# A minibinder on the acetolactate synthase small subunit

The surface covered by this binder comprised an exposed β-strand, a neighboring helix with its loops, and a second strand near the target's C-terminus. The target was the small subunit of acetolactate synthase from Bacilli, and the binder had 82 residues.

Target sequence: MQQHTISVLVNDQPGVLTRVATLFGQRGFNIDSITVGGTEEQGLSRMIISTGGDDRQINQLMKQLHKLIDVISVTNLSENPFVSRELALIKVTASPSQLAELNGIVEPFRAAIVDVGPSSLIVQVTGDTEKIDALLVLLQSYGVIELTRTGSVAMARSIVPVTAAATV

Starting binder: GRERLEPIPTVTVTLRRGGRTVTYNWNFYRVTDDDGRSYYVATISSDDTPAETRELPSDGDLTSIDFVIMALEAFEEIRRAS

Modelled complex:
Amino acid sequence: MQQHTISVLVNDQPGVLTRVATLFGQRGFNIDSITVGGTEEQGLSRMIISTGGDDRQINQLMKQLHKLIDVISVTNLSENPFVSRELALIKVTASPSQLAELNGIVEPFRAAIVDVGPSSLIVQVTGDTEKIDALLVLLQSYGVIELTRTGSVAMARSIVPVTAAATV
Amino acid sequence: GRERLEPIPTVTVTLRRGGRTVTYNWNFYRVTDDDGRSYYVATISSDDTPAETRELPSDGDLTSIDFVIMALEAFEEIRRAS
Repeated sequence: MQQHTISVLVNDQPGVLTRVATLFGQRGFNIDSITVGGTEEQGLSRMIISTGGDDRQINQLMKQLHKLIDVISVTNLSENPFVSRELALIKVTASPSQLAELNGIVEPFRAAIVDVGPSSLIVQVTGDTEKIDALLVLLQSYGVIELTRTGSVAMARSIVPVTAAATV
Repeated sequence: GRERLEPIPTVTVTLRRGGRTVTYNWNFYRVTDDDGRSYYVATISSDDTPAETRELPSDGDLTSIDFVIMALEAFEEIRRAS
């Protein structure tokens, strides 16, 4: 089962977000994350949805999503090079005496300790899902008390056309 | 023993409110204790509020879609109130 990053552009009317999510469920898909935000155009929202499924199942789902009222476009970003970023805040069990040790663990991830309490610390990390998951594995030995993550924002990388005729 | 946190869906939604943008975030987890019993929690936050974690009522196995719908319905209530 492959992971897919699906971009759904919607006219942001009441209920459209729920209808998109409901269709995933009706077709038997799980959702690992949804990140929704505004776009460069007023009234439109973009949903970035992480889900698993085989390619044929995903293509069928995408066709069904296109048929929903207020869905403007559906793109499987995973089919082409794309950029994604997610922020996570991770609270771990630690005393202030462990600060240097934890800085040594988080620094290679370009993560930072952003809060220090008497029995816990908070680590901030930004990156793709793989990077955040890798840091979480290392921090498990301290005990993860609390985790908040945003889900990914994502967009296709720039593509330079190589076949376009100059006179068109 | 230490409880195990198994993440399930994350939902993040951004709302424009009075000329500023506020981001709302739901993180859902299955927590499994040392006896193998499990329950669900949600961590809820926004730009203006610290994270708050609550145990969710559970009458059976819930799917990621159930949690996503819970979050999106809560967001619609927030949007309607604004």

All structures and binding outcomes described here came from computational prediction, not measurement. Each trial mutated the reference, meaning the best binder so far, initially the starting design.

## The periphery and the binder's helix

Trial 1, p.Arg2Pro, replaced a loop arginine with no lasting target contact. Judged against the reference, predicted binding was essentially unchanged. Proline made no contact either.

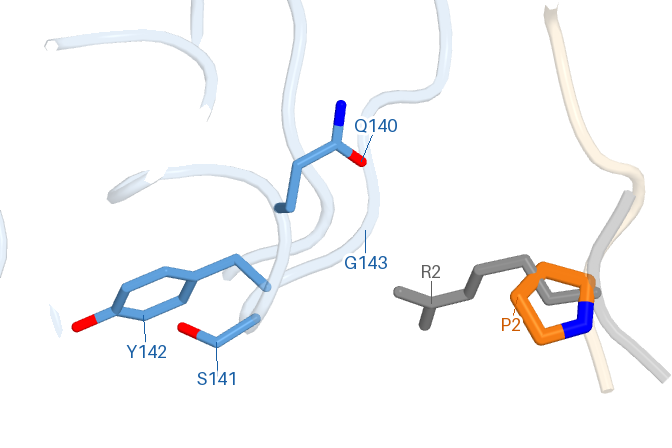
Binder p.Arg2Pro near target Gln140 to Gly143, with the old side chain gray, the new one orange and target residues blue. These views use one predicted model apiece and draw its polar contacts as dashes; a bond that most other predictions lack is treated as absent in the text.

Trial 2, p.Arg2Ser, put a small polar residue at the same unengaged position. Predicted binding moved in neither direction. Serine also stayed clear of the target, suggesting a tolerant site.

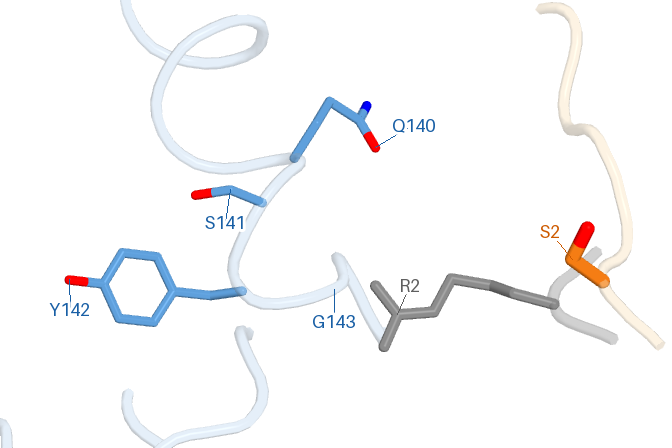
Binder p.Arg2Ser near target Gln140 to Gly143.

Trial 3 was p.Leu5Tyr + p.Glu76Lys. Leu5, in the first strand, had no steady partner, while helical Glu76 hydrogen-bonded to the backbone of target Gly15. The modelled interaction lost much of its strength. Tyr5 grazed target Ile145, and Lys76 only brushed target Gly15 and Thr18, although binder Glu73 gained a hydrogen bond to Thr18. Replacing a hydrogen-bond acceptor with a cation may have hurt, but neither mutation was tested alone.

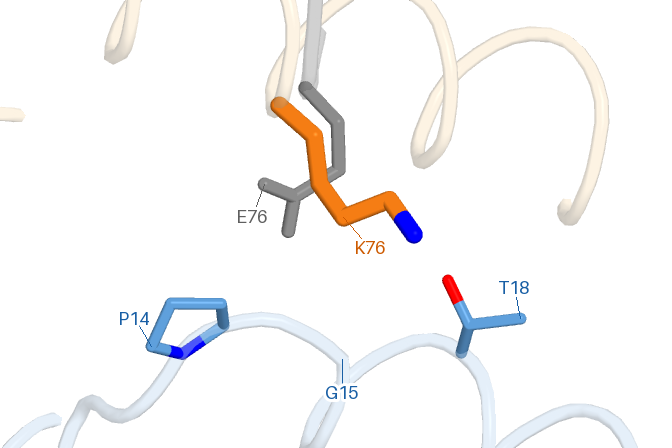
Binder p.Glu76Lys with target Pro14, Gly15 and Thr18.

Trial 4, p.Ala51Pro, altered a loop residue that did not engage the target. Applied to the reference, it was computed to be neutral. Proline likewise found no partner.

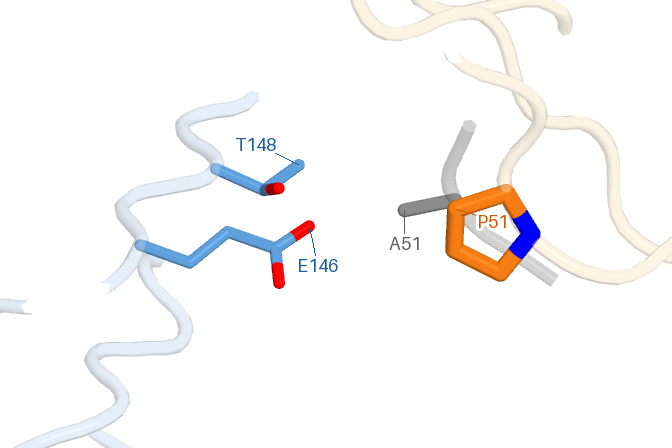
Binder p.Ala51Pro near target Glu146 and Thr148.

## The paired strands

Trial 5 was p.Thr10Ile + p.Tyr29Leu. Thr10 paired its backbone with target Asp32 and Ile34 and lay against target Ser33 and Thr150; Tyr29, in the second strand, skimmed target Leu147. The combination was expected to weaken binding. Ile10 kept its contacts and added target Arg149, whereas Leu29 lost touch. Either change could have been responsible.

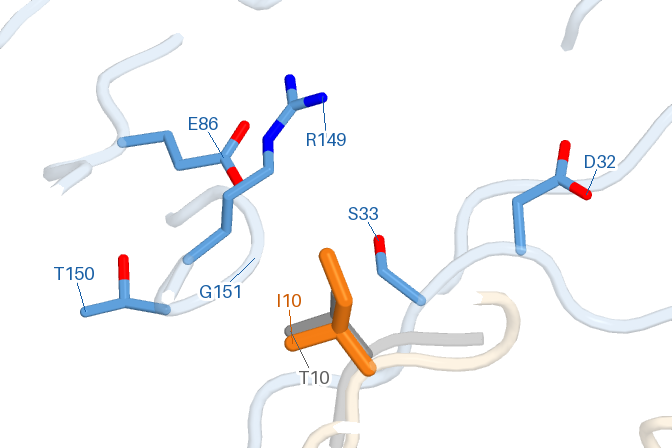
Binder p.Thr10Ile with target Asp32, Ser33, Arg149 and Thr150.

Trial 6, p.Thr10Leu, changed only that strand-pairing threonine. The prediction was for weaker binding than the reference. Leucine preserved the pairing but exchanged target Thr150 for Arg149, and binder Asn25 lost its hydrogen bond to the Arg149 backbone. A larger nonpolar side chain may have crowded this polar junction.

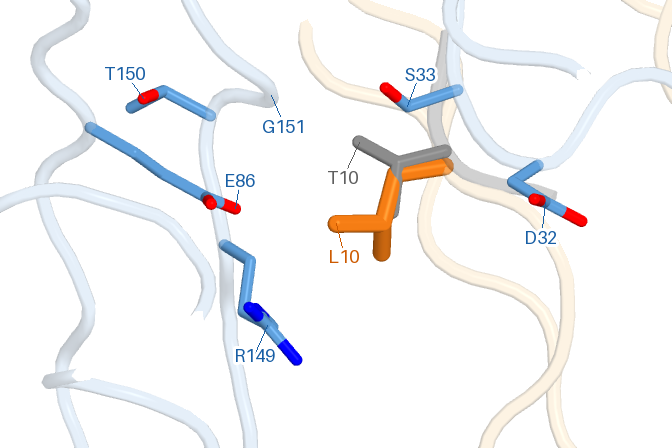
Binder p.Thr10Leu with target Asp32, Ser33, Arg149 and Thr150.

Trial 7, p.Val11Thr, replaced a first-strand valine that lightly touched target Ile34. Judged against the reference, it greatly diminished predicted binding. Threonine actually lay more fully against Ile34, so the contacts did not explain the loss. One possibility was the cost of burying a hydroxyl in place of a methyl group.

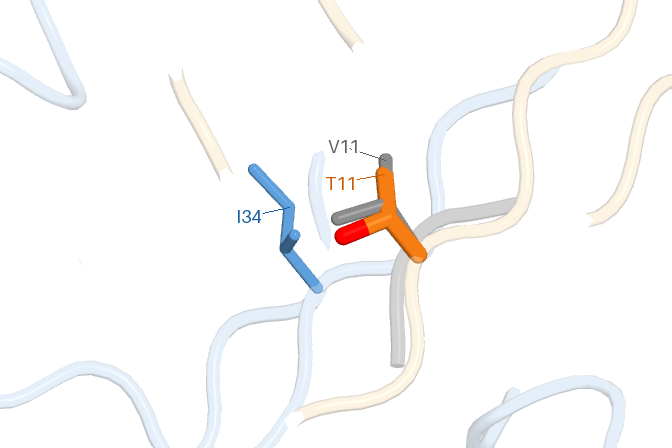
Binder p.Val11Thr with target Ile34.

Trial 8 isolated p.Tyr29Leu, at the residue skimming target Leu147. Predicted binding went downward. Leucine again lost contact, although binder Thr12 gained packing against target Thr150. Tyrosine's reach probably mattered, and this mutation could have accounted for trial 5 without any harm from Ile10.

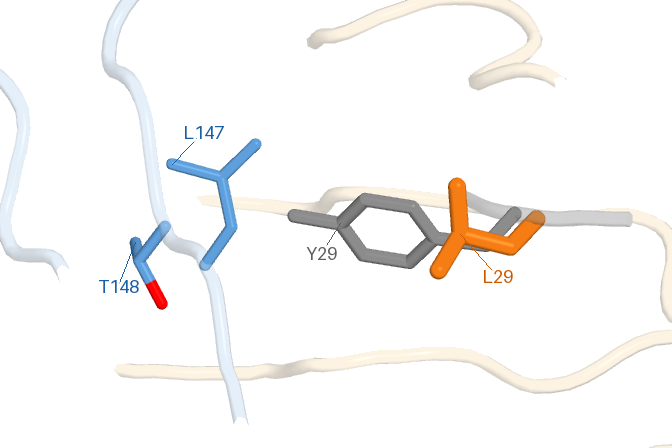
Binder p.Tyr29Leu near target Leu147 and Thr148.

Trial 9 was p.Pro9Arg + p.Asn27Glu. Pro9 grazed target Ile31 and Asp32, while Asn27 rested against target Thr148 and Arg149 and hydrogen-bonded to the latter's backbone. The modelled interaction became far weaker. No reliable binding arrangement emerged, so new contacts could not be assigned. Arginine's bulk or the loss of asparagine's hydrogen-bond donor could have contributed.

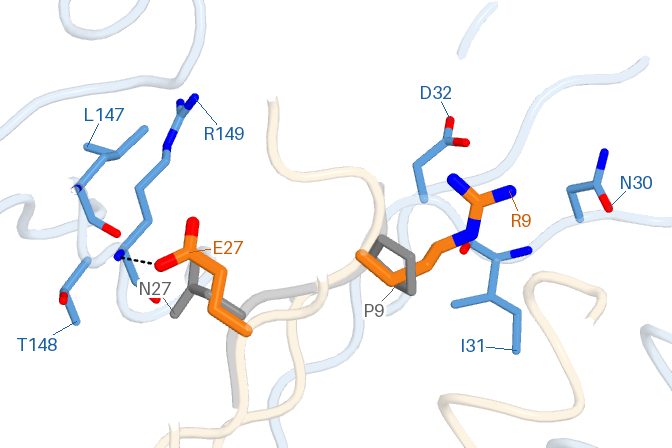
Binder p.Pro9Arg + p.Asn27Glu near target Ile31, Asp32, Thr148 and Arg149.

## The helical face and the strand margins

Trial 10 was p.Ala42Val + p.Ile65Val. Ala42, in the third strand, had no target partner; helical Ile65 sat against target Phe24, Gly25 and Ile31. Applied together, the mutations favored predicted binding, and this design became the reference. Val65 kept those partners, and Val42 gained none. A closer fit at 65 or a steadier strand at 42, valine being a good strand former, might have helped.

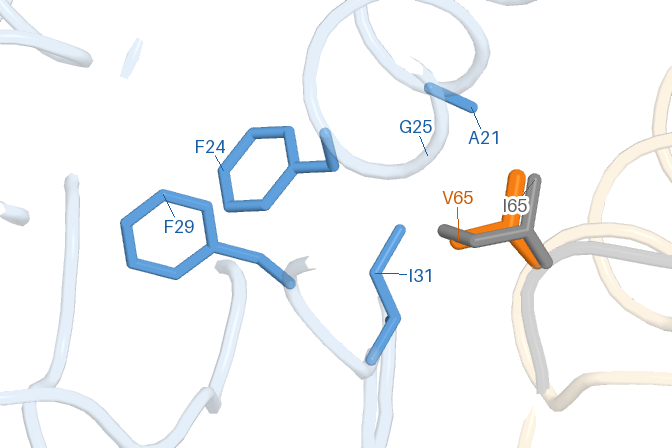
Binder p.Ile65Val with target Phe24, Gly25 and Ile31.

Trial 11 was p.Leu5Phe + p.Val13Ile + p.Val65Ile + p.Arg79Lys. Leu5 now brushed target Val144 to Glu146, Val13 lay against target Val36, Val65 occupied the Phe24 patch, and Arg79 formed a salt bridge with target Asp12. The set was expected to weaken binding. Phe5 lost contact, while the other replacements kept their partners. Binder Ser64 and Ile69 lost packing against target Ile31 and Thr22, respectively. Extra bulk may have displaced the helix, but no single cause was isolated.

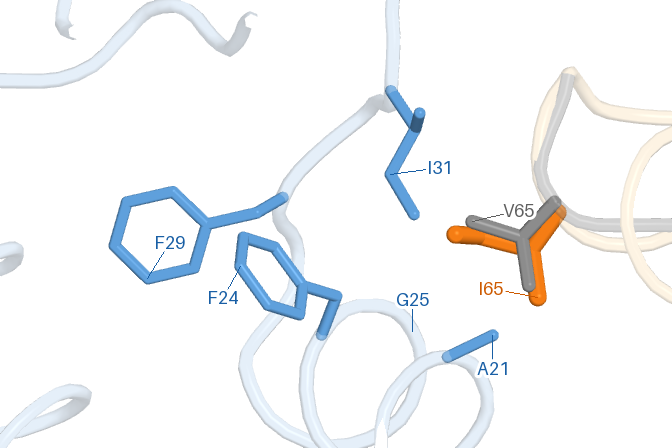
Binder p.Val65Ile with target Phe24, Gly25 and Ile31.

Trial 12 was p.Asn25Phe + p.Val65Thr. Asn25 hydrogen-bonded to the backbone of target Arg149, and Val65 met target Phe24, Gly25 and Ile31. The prediction was for weakened binding. Phe25 traded its hydrogen bond for packing against target Thr150. Thr65 kept its partners and added hydrogen bonds to the backbone of target Phe29 and Ile31. Binder Glu76 regained its bond to target Gly15, while binder Ser64 lost packing against Ile31. The new bonds perhaps failed to offset losing Asn25 or burying a hydroxyl.

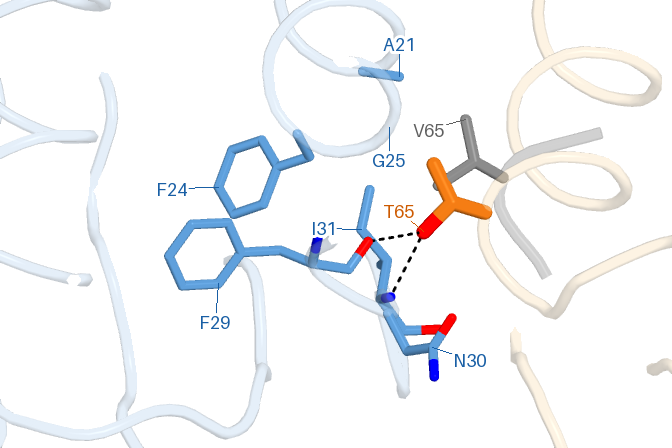
Binder p.Val65Thr with target Phe24, Gly25, Phe29 and Ile31.

Trial 13, p.Leu5Val, shortened the residue brushing target Val144 to Glu146. Judged against the reference, it conferred no appreciable change in predicted binding. Valine made no steady contact, so that light touch appeared dispensable.

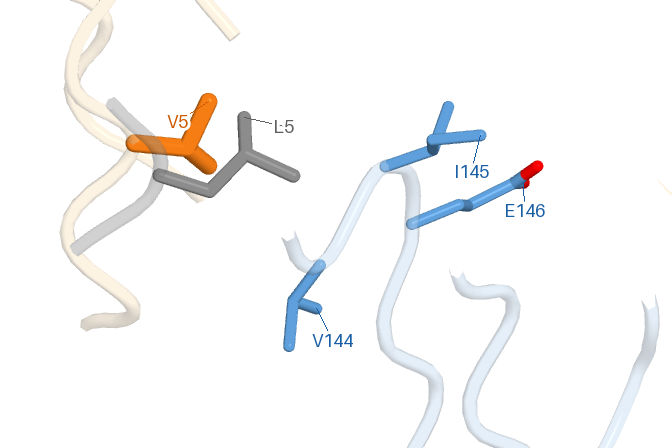
Binder p.Leu5Val near target Val144, Ile145 and Glu146.

Trial 14, p.Leu72Arg, replaced a helical leucine resting on target Leu17. Predicted binding went sharply downward. The complex could not be modelled with confidence, plausibly because a long, charged side chain was incompatible with this hydrophobic contact.

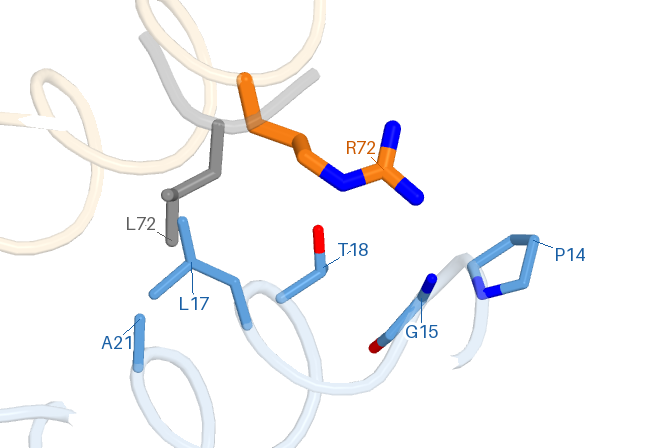
Binder p.Leu72Arg near target Leu17, Thr18 and Ala21.

Trial 15, p.Val13Ala, trimmed the first-strand residue lying against target Val36. The modelled interaction gained strength, and the variant became the reference. Alanine only grazed Val36, but binder Thr14 acquired a hydrogen bond to that residue's backbone. Less bulk may have let the strands settle closer.

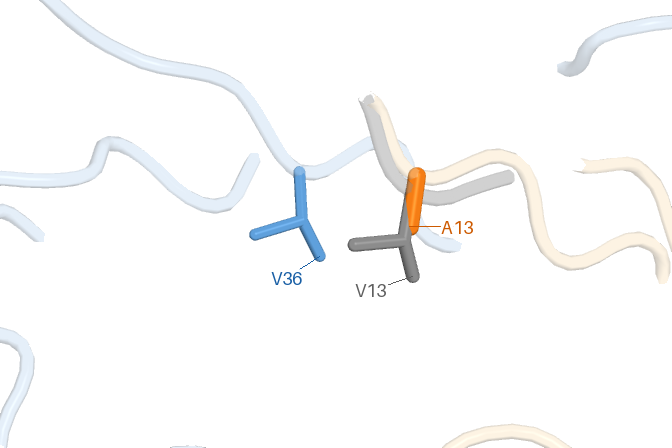
Binder p.Val13Ala with target Val36.

Trial 16 was p.Glu3Arg + p.Pro9Ala + p.Asp33Glu + p.Leu62Met. Pro9 lightly touched target Ile31 and Asp32; the other positions, in loops and the second strand, had no steady partners. Applied to the reference, the set favored predicted binding and was carried forward. Contacts at these positions stayed the same and offered no explanation. Alanine may have eased strand geometry, but credit belonged to the group.

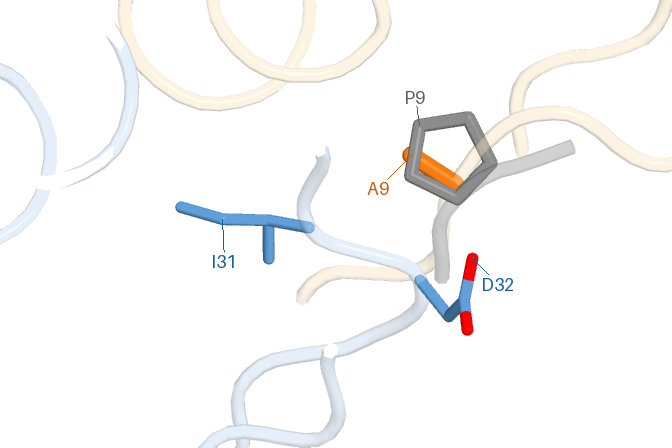
Binder p.Pro9Ala with target Ile31 and Asp32.

Trial 17 was p.Ser64Thr + p.Arg79Met, both in the helix. Ser64 hydrogen-bonded to the backbone of target Ile31, and Arg79 paired with target Asp12. The combination was expected to weaken binding. Thr64 kept its bond and added packing against target Asn30, while Met79 lost contact. Binder Pro7 and Thr10 newly met target Leu136 and Gly151, respectively. The missing salt bridge was a likely, though unisolated, cause.

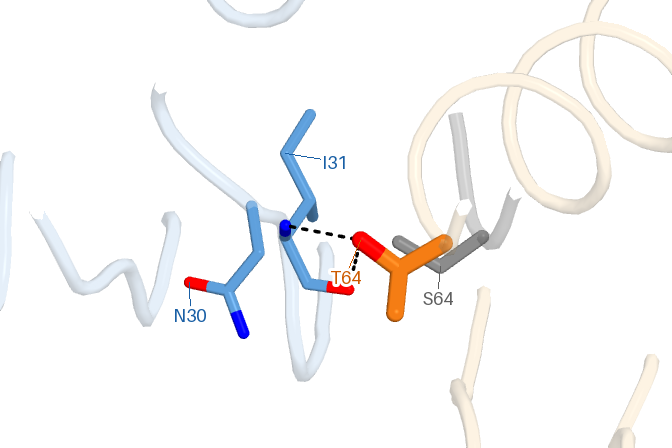
Binder p.Ser64Thr with target Asn30 and Ile31.

## The assembled interface

The best design came from trial 16 and carried p.Glu3Arg + p.Pro9Ala + p.Val13Ala + p.Asp33Glu + p.Ala42Val + p.Leu62Met + p.Ile65Val. Its predicted binding far exceeded that of the start, and its interface was modelled with confidence.

Final binder: GRRRLEPIATVTATLRRGGRTVTYNWNFYRVTEDDGRSYYVVTISSDDTPAETRELPSDGDMTSVDFVIMALEAFEEIRRAS

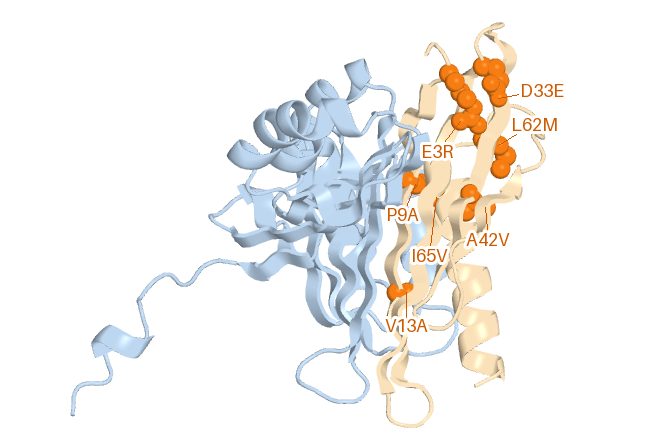
The final complex, with the target pale blue, the binder pale orange and side chains differing from the start as orange spheres.

The predictions favored a binder strand pairing through Thr10, Thr12 and Thr14 with target Asp32, Ile34 and Val36, with nonpolar valine at 11 and small alanine at 13. In the second strand, they favored side chains able to hydrogen-bond to the target backbone: Asn25 and Asn27 at target Arg149, and Tyr29 at target Leu147.

Along the helix, the favored design was hydrophobic at Val65, Val68, Ile69, Leu72 and Phe75, covering the target from Ile31 and Phe24 to Leu17. Ser64 bonded to the backbone of target Ile31, and a positive charge at 79 met target Asp12.

The clearest changes to avoid, by these predictions, were arginine at 72 and threonine at 11, followed by leucine at 10 or 29. Evidence against Glu27, Phe25, Lys76 and Met79 came only from combinations.